# An antibody Fv against the ribosomal processing cysteine protease Prp

Target, Prp from Eubacteriales: MITVNIFMSEDDKVIGLEVTGHADYSEFGSDIVCSAVSALTQTALLGLINVAKLDIKYCIDKGLLRFSIPHIEDRDVSLKASAIVDTMVMGLENISKNYSPYIRIVVKREV

Starting Fv, with heavy (HC) and light (LC) chains each numbered sequentially: VH: QVQLVQSGAEVKKPGASVKVSCKAFGYTSHIYVYHWVRQAPGQGLEWVGWILTLSGETNYAQKFQGRVTMTRDTSISTAYMELSRLRSDDTAVYYCARSYLKFVQPEIWGQGTMVTVSS VL: DIQMTQSPSSVSASVGDRVTIACRASESIYLLVNWYQQRPGKAPQLLIYADDELDSGVPSRFSGSGSGTDFTLTINSLQPEDFATYYCQQGDYDSPTFGGGTKLEIK

The predicted pose of the binder on its target:
Amino acid sequence: MITVNIFMSEDDKVIGLEVTGHADYSEFGSDIVCSAVSALTQTALLGLINVAKLDIKYCIDKGLLRFSIPHIEDRDVSLKASAIVDTMVMGLENISKNYSPYIRIVVKREV
Amino acid sequence: QVQLVQSGAEVKKPGASVKVSCKAFGYTSHIYVYHWVRQAPGQGLEWVGWILTLSGETNYAQKFQGRVTMTRDTSISTAYMELSRLRSDDTAVYYCARSYLKFVQPEIWGQGTMVTVSS
Amino acid sequence: DIQMTQSPSSVSASVGDRVTIACRASESIYLLVNWYQQRPGKAPQLLIYADDELDSGVPSRFSGSGSGTDFTLTINSLQPEDFATYYCQQGDYDSPTFGGGTKLEIK
Repeated sequence: MITVNIFMSEDDKVIGLEVTGHADYSEFGSDIVCSAVSALTQTALLGLINVAKLDIKYCIDKGLLRFSIPHIEDRDVSLKASAIVDTMVMGLENISKNYSPYIRIVVKREV
Repeated sequence: QVQLVQSGAEVKKPGASVKVSCKAFGYTSHIYVYHWVRQAPGQGLEWVGWILTLSGETNYAQKFQGRVTMTRDTSISTAYMELSRLRSDDTAVYYCARSYLKFVQPEIWGQGTMVTVSS
Repeated sequence: DIQMTQSPSSVSASVGDRVTIACRASESIYLLVNWYQQRPGKAPQLLIYADDELDSGVPSRFSGSGSGTDFTLTINSLQPEDFATYYCQQGDYDSPTFGGGTKLEIK
């Protein structure tokens, strides 16, 4: 099972993402879920770095993707980051609906 | 912090309609889901439906299909639930609750709106 | 629809007791179960989400567990402020449902 942890601040900003685990490999379903999640999350990471121009700390390893979004003071940069992240999260939710045995999304609020 | 503030208590006659509002304070629009949940006196929680703030898409419990309408006004961060053709067993506290996504827990609840349908 | 059957419907216990509340789904669920606490005259408050995750500020004496069709909420060392009604809720894709509730009365 792939677990997507979305970390949120007290003011409802997404401040981080962590993707862990493996889909249990049936040849077809697991590969599709892993590929779709990787494409969405890494595309969002590229958007945060290159479109929003943020200094993103991240780790990509076998069975792990993690990144943290820094505090953003500039209103225009914050808007770009939010649009990129919200789009990624909506896509992940759609995958979760279609492949529920293989992926779950957990939203964790940090205090 | 985000707070949900609902409109005040209502007393209605059978056959009337009621419209309850739920205003979010603290933040601008995000991809949110507003749930409406009711509780008759001395009874448990009953899900009525949800509305997506982004698209306005709705989904209603089958029991309420044809009698409930959920809308939102994103410019004032407010969700609405209207229940028509009221009957005495619609007497309940109506809660709004917000979640980040459809498949994620509603975590922020309004204070509730008492709707009394008196015969 | 997935029905959530909650048991017991009420329980009377003493401060310091361990209380377990059960919730059973009518079908195996892939989605997560949430638990709410509702004090008299108040809105429900999220207690446990994603089967076993504590909401912010919830005391560690609360725990959730379970999978498939069988889920539990456990309160270790019951306190006077734990007098409330507890609801489980399944987060099905389009049609979430609640358990019938368990009223916890403290002797």

All structures and binding effects described here were inferred by computation, not observed.

## Peripheral charges and the heavy-chain loops

The first trial combined HC Glu107Asp, LC Tyr30Leu and LC Leu31Tyr. HC Glu107 had formed a salt bridge with target Arg109 while lying near target Asp12, LC Tyr30 had rested against target Pro101, and LC Leu31 had lacked a steady partner. Swapped into the starting design, the mutations were predicted to impair binding. No reliable pose emerged to explain why.

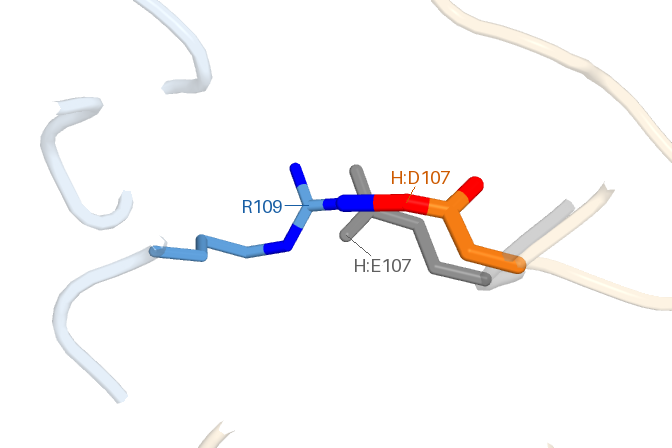
HC Glu107Asp beside target Arg109, with the old side chain gray, the new one orange and the target blue. Only one of the repeated predictions is pictured each time, with dashes for its possible hydrogen bonds; the text follows the consensus of the predictions, so the two can differ.

HC Tyr27Ala, HC Arg98Ser and LC Glu53Lys altered residues that had, respectively, touched target Asp11 and paired with target Asp12 and Lys108. For this variant, predicted association was strongly disfavored relative to the running best. Its pose was uncertain, but placing lysine opposite lysine plausibly turned attraction into repulsion.

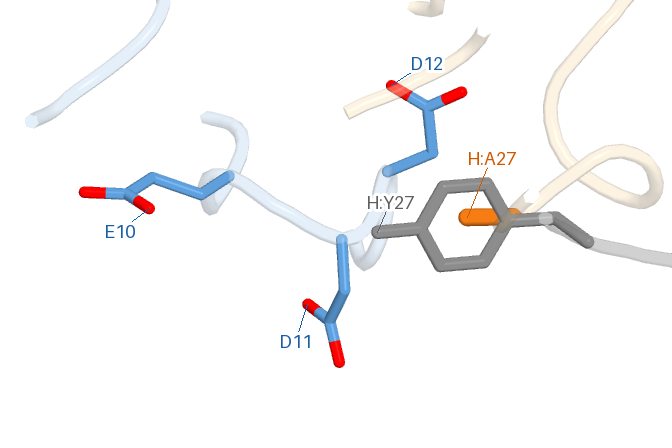
HC Tyr27Ala, laid onto the earlier design's pose, near target Glu10, Asp11 and Asp12.

Next came HC Leu101Gly, LC Leu31Tyr and LC Tyr93Phe. HC Leu101 had lain against target Val89 and Glu93, and LC Tyr93 against target Lys97. With these mutations, the modelled binder appeared to bind less tightly. It could not be placed confidently, though glycine may have sacrificed packing and loosened the loop.

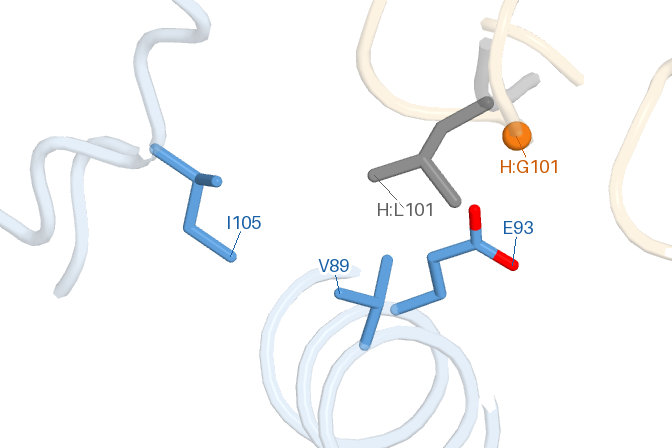
HC Leu101Gly near target Val89, Glu93 and Ile105.

HC Arg98Gln, HC Glu107Ser and LC Tyr49Ile replaced the charged partners of target Asp12 and Arg109 and a ring spanning target Val106 and Lys108. Predicted binding was about flat, and the running best stood. Both salt bridges vanished and LC Ile49 reached only target Val106, but new contacts from HC Ile108 and LC Ser56 to target Arg109 may have compensated.

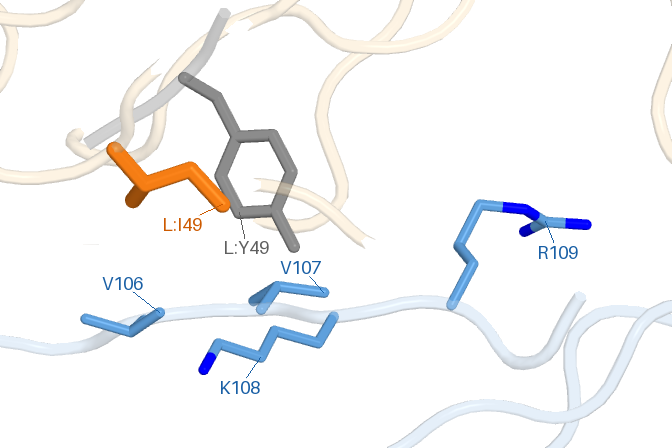
LC Tyr49Ile beside target Val106 through Arg109.

## The strand at target Ile105 and the loop at target Asp12

The next trial brought together HC Val33Tyr, LC Leu31Tyr and LC Leu32Arg. Only LC Leu32 had made a steady contact, with target Arg104. Introduced into the running best, the mutations boosted predicted binding and were carried forward. LC Tyr31 settled against target Arg104 and Ile105, and both it and LC Arg32 hydrogen-bonded to the backbone of target Ile105, while HC Tyr33 found no partner. Leucine side chains cannot satisfy a strand's exposed polar backbone, which may explain the gain.

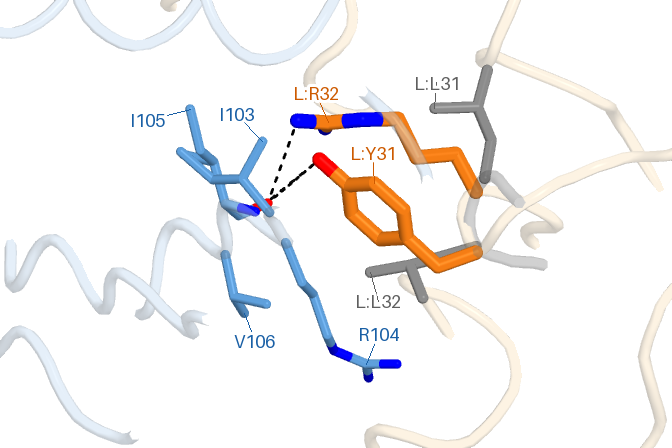
LC Leu32Arg and LC Leu31Tyr along target Ile103 through Val106.

HC Glu107Asp, LC Arg32Met and LC Asp94Tyr followed. The first two positions had engaged target Arg109 and the backbone of target Ile105; LC Asp94 no longer had a steady contact. Computed association was disfavored relative to the running best. HC Asp107 kept the salt bridge, LC Met32 lay against target Arg104 and Val106, and LC Tyr94 grazed target Lys97. Losing the backbone hydrogen bond may have contributed.

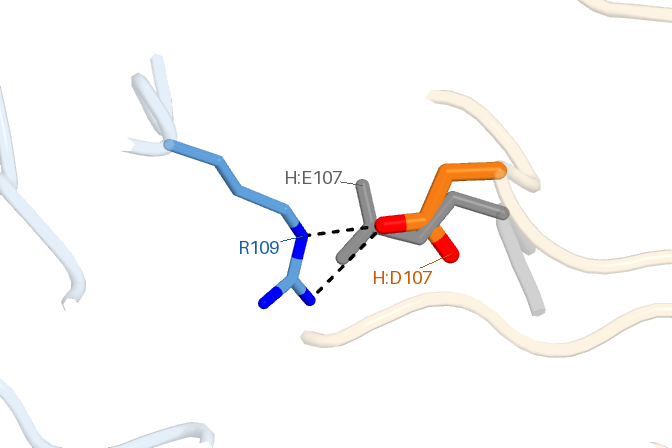
HC Glu107Asp opposite target Arg109.

HC Tyr27Lys, HC Ile31Leu and LC Tyr31Leu changed residues lying, respectively, against target Asp12 and Lys13, target Asp86 and Met90, and target Arg104 and Ile105. This binder was expected to bind less tightly. Both HC replacements retained packing, but LC Leu31 only brushed the target and lost the backbone hydrogen bond, suggesting that tyrosine suited this position better.

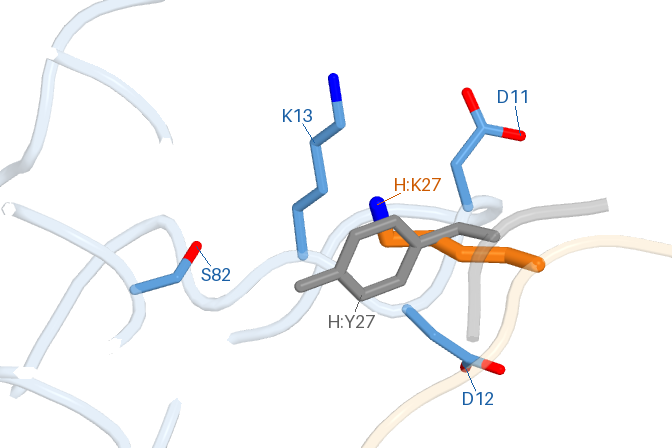
HC Tyr27Lys near target Asp11, Asp12, Lys13 and Ser82.

HC Tyr32Phe was then paired with LC Ile29Val. HC Tyr32 had touched and hydrogen-bonded to target Asp12; LC Ile29 had no regular partner. Computed binding stayed about level, and neither mutation was retained. HC Phe32 still met target Asp12, so the hydroxyl seemed dispensable, although a new hydrogen bond from LC Tyr31 to target Ser96 could have offset its loss.

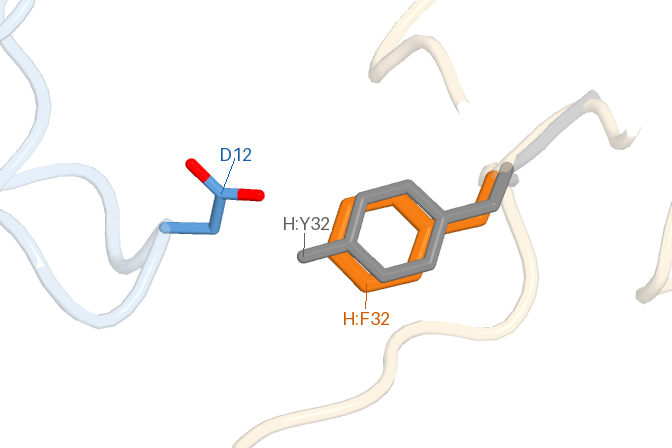
HC Tyr32Phe beside target Asp12.

HC Tyr32Phe, at the same contact with target Asp12, was next combined with LC Asp51Ala, at a position without steady target contact. Placed in the running best, the pair improved predicted binding and was kept. LC Ala51 remained unengaged, while LC Arg32 shifted its hydrogen bonding from target Ile105 to Ser96 and Ser100, despite approaching positively charged target Lys97. Comparison with the preceding trial pointed to LC Asp51Ala, perhaps because removing a nearby negative charge freed the arginine.

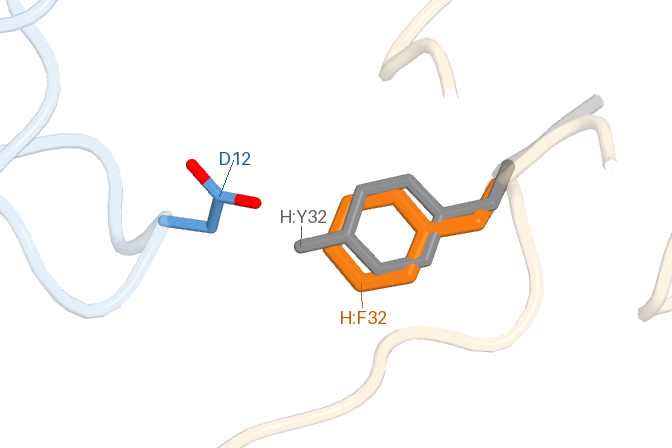
HC Tyr32Phe with target Asp12.

## The helical face from target Asp86 to Lys97

HC Arg98Met, HC Lys102Phe and LC Tyr30Ala came next. The original residues had supplied, in order, a salt bridge to target Asp12, a backbone hydrogen bond to target Glu93, and packing against target Ser100 and Pro101. Modelled association was heavily disfavored relative to the running best. Without a dependable pose, lost charge pairing and aromatic packing remained tentative explanations.

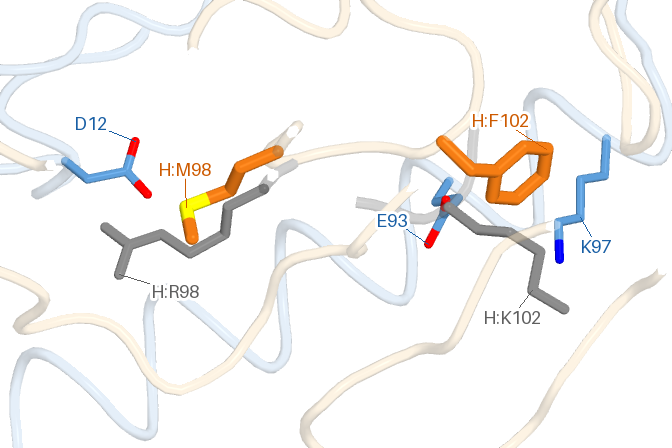
HC Lys102Phe and HC Arg98Met near target Asp12, Glu93 and Lys97.

Another trial joined HC Ser29Phe, HC Ile31Arg and LC Asp92Asn. HC Ser29 had hydrogen-bonded to target Asp86, HC Ile31 had touched target Asp86 and Met90, and LC Asp92 had held target Lys97 through both charge and backbone. With these mutations, the binder was predicted to bind more tightly and became the running best. HC Arg31 formed a salt bridge with target Asp86, HC Phe29 made no lasting contact, and LC Asn92 kept only the backbone bond. The new ion pair plausibly outweighed the polar contacts surrendered.

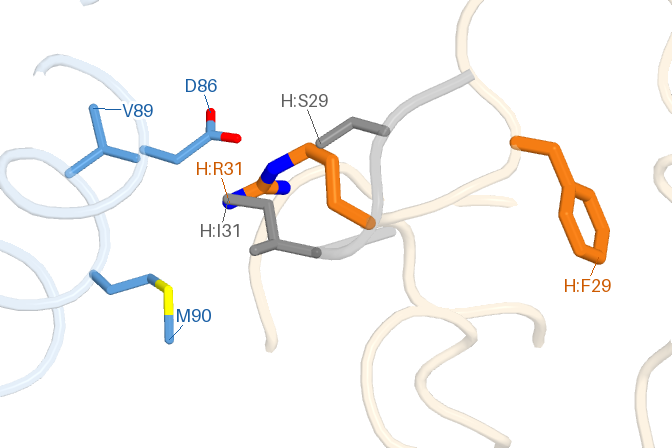
HC Ile31Arg and HC Ser29Phe near target Asp86, Val89 and Met90.

HC Leu52Arg, HC Gln105Gly and LC Asp94Tyr were tried together. Only HC Gln105 had been engaged, hydrogen-bonding to the backbone of target Val107. Predicted binding was sharply down against the running best. HC Arg52 skimmed target Met90 and LC Tyr94 leaned on target Lys97, but target Val107 lost both that hydrogen bond and its contact with HC Val104, probably weakening the hold on the strand.

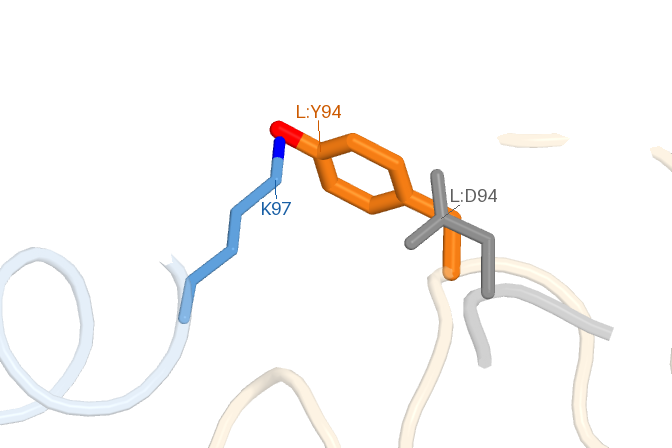
LC Asp94Tyr beside target Lys97.

LC Tyr30Pro, LC Arg32Ala and LC Asn92Arg replaced, respectively, the ring over target Ser100 and Pro101, the hydrogen-bond donor to target Ser96 and Ser100, and a partner of target Lys97. Swapped into the running best, they greatly impaired computed binding. LC Pro30 touched only target Ser100 and the other two disengaged, so the cost likely reflected a dismantled polar network.

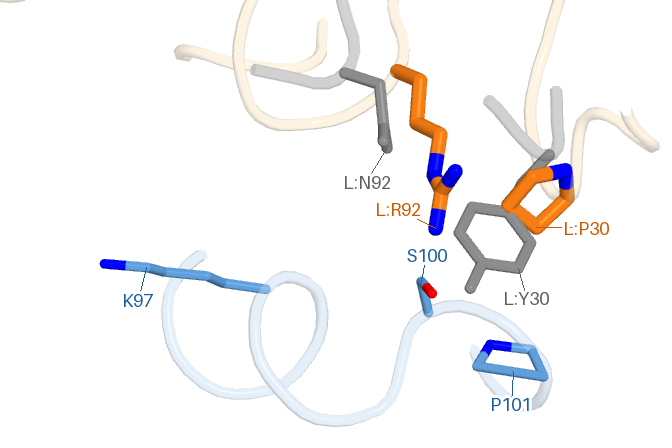
LC Tyr30Pro and LC Asn92Arg near target Lys97, Ser100 and Pro101.

## The third loops of the heavy and light chains

HC Glu107Asp and LC Asp94Tyr were then tested as a pair, changing the partner of target Arg109 and an unengaged residue. Predicted association was strongly disfavored relative to the running best. Yet the salt bridge survived and LC Tyr94 hydrogen-bonded to target Lys97, so the contacts did not explain the loss.

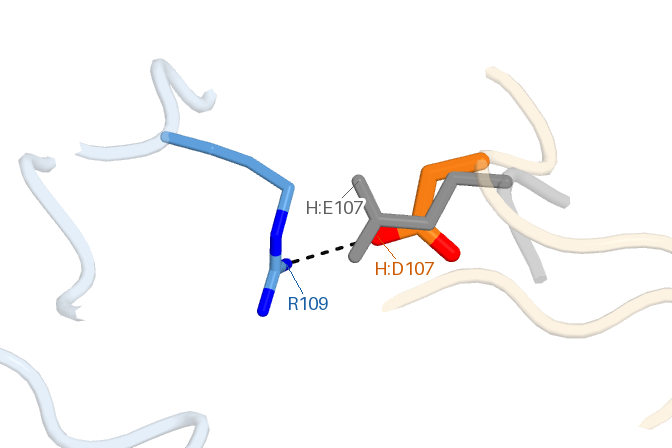
HC Glu107Asp next to target Arg109.

HC Leu101Trp, HC Lys102Arg and LC Ala50Asp altered two HC residues contacting target Glu93 and an LC residue whose backbone bonded to target Arg104. The modelled binder appeared to bind far less tightly. HC Trp101 met target Val89 and the other two kept their backbone bonds, but HC Phe103 lost its hydrogen bond to target Glu93, and HC Val104 and HC Gln105 released target Val107. Added bulk may have displaced the loop.

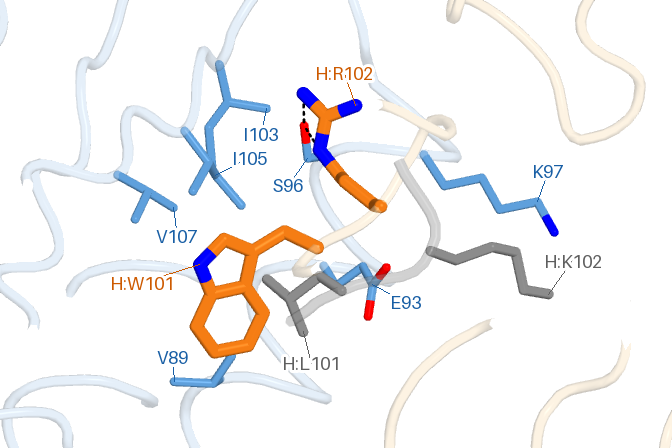
HC Leu101Trp and HC Lys102Arg among target Val89, Glu93, Lys97 and Val107.

HC Val104Thr, at a residue resting on target Val107, accompanied LC Asp94Tyr, at the unengaged aspartate. Computed binding was down against the running best. HC Thr104 kept the contact and LC Tyr94 found none, while HC Phe103 lost its backbone bond to target Glu93. A hydroxyl may have suited the nonpolar contact poorly, though its effect was not isolated.

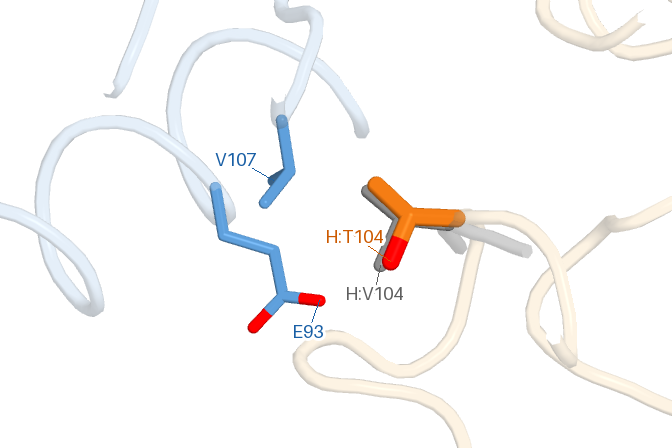
HC Val104Thr near target Glu93 and Val107.

HC His30Thr and LC Asp94Tyr replaced two residues without steady target contacts. Introduced into the running best, they were predicted to impair binding severely. HC Thr30 stayed unengaged and LC Tyr94 hydrogen-bonded to target Lys97. Although LC Tyr49 gained a bond to the backbone of target Val107, HC Gln105 lost its own and LC Tyr31 released target Ser96, suggesting an unfavorable wider shift.

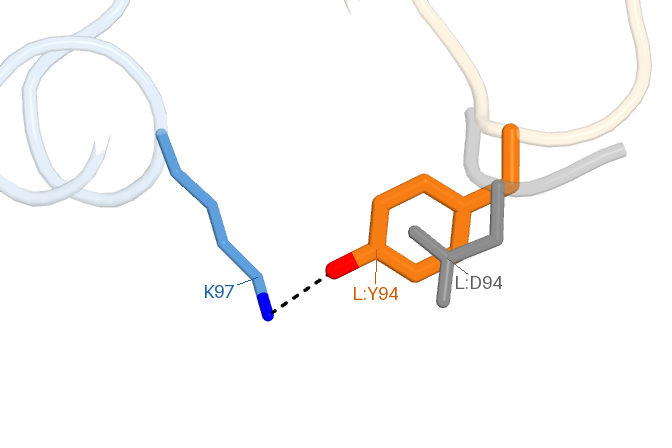
LC Asp94Tyr opposite target Lys97.

## The interface as a whole

The overall best design carried HC Ser29Phe, Ile31Arg, Tyr32Phe and Val33Tyr, together with LC Leu31Tyr, Leu32Arg, Asp51Ala and Asp92Asn. It was predicted to bind far better than the start, through a confidently modelled interface.

Its sequence was: VH: QVQLVQSGAEVKKPGASVKVSCKAFGYTFHRFYYHWVRQAPGQGLEWVGWILTLSGETNYAQKFQGRVTMTRDTSISTAYMELSRLRSDDTAVYYCARSYLKFVQPEIWGQGTMVTVSS VL: DIQMTQSPSSVSASVGDRVTIACRASESIYYRVNWYQQRPGKAPQLLIYAADELDSGVPSRFSGSGSGTDFTLTINSLQPEDFATYYCQQGNYDSPTFGGGTKLEIK

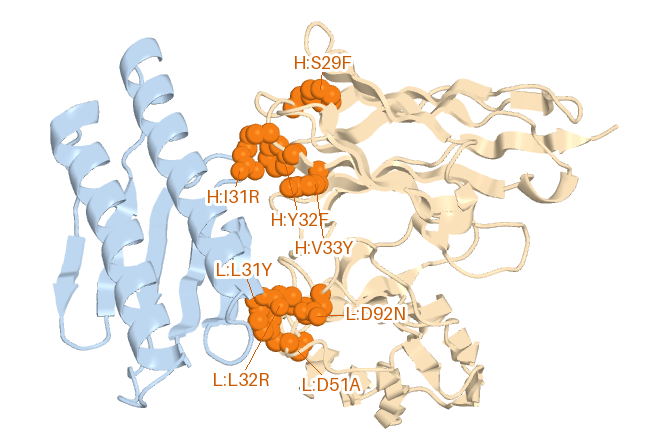
The final complex, with the target pale blue, the binder pale orange and side chains differing from the start as orange spheres.

The predictions favored a third HC loop left intact: aromatic HC Tyr100 against target Met8, Val14, Val89 and Val107; medium-sized HC Leu101 and aromatic HC Phe103 along the helix; and nonpolar HC Val104 with hydrogen-bonding HC Gln105 at target Val107. On the LC, they favored rings at positions 30 and 31, a small neutral residue at 51, and hydrogen-bond donors at 31 and 32 reaching target Ser96, Ser100 and the Ile105 backbone. Complementary charges completed the preferred surface, with HC Arg31 facing target Asp86 and LC Glu53 facing target Arg104 and Lys108. The salt bridges of HC Arg98 and HC Glu107 appeared replaceable in one combination.

Because mutations came in groups, individual preferences remained inferences. The predictions disfavored variants with glycine or tryptophan at HC 101, a reversed charge at LC 53 or no aromatic ring at LC 30, as well as every variant containing HC Glu107Asp or LC Asp94Tyr, even when its local contacts looked attractive.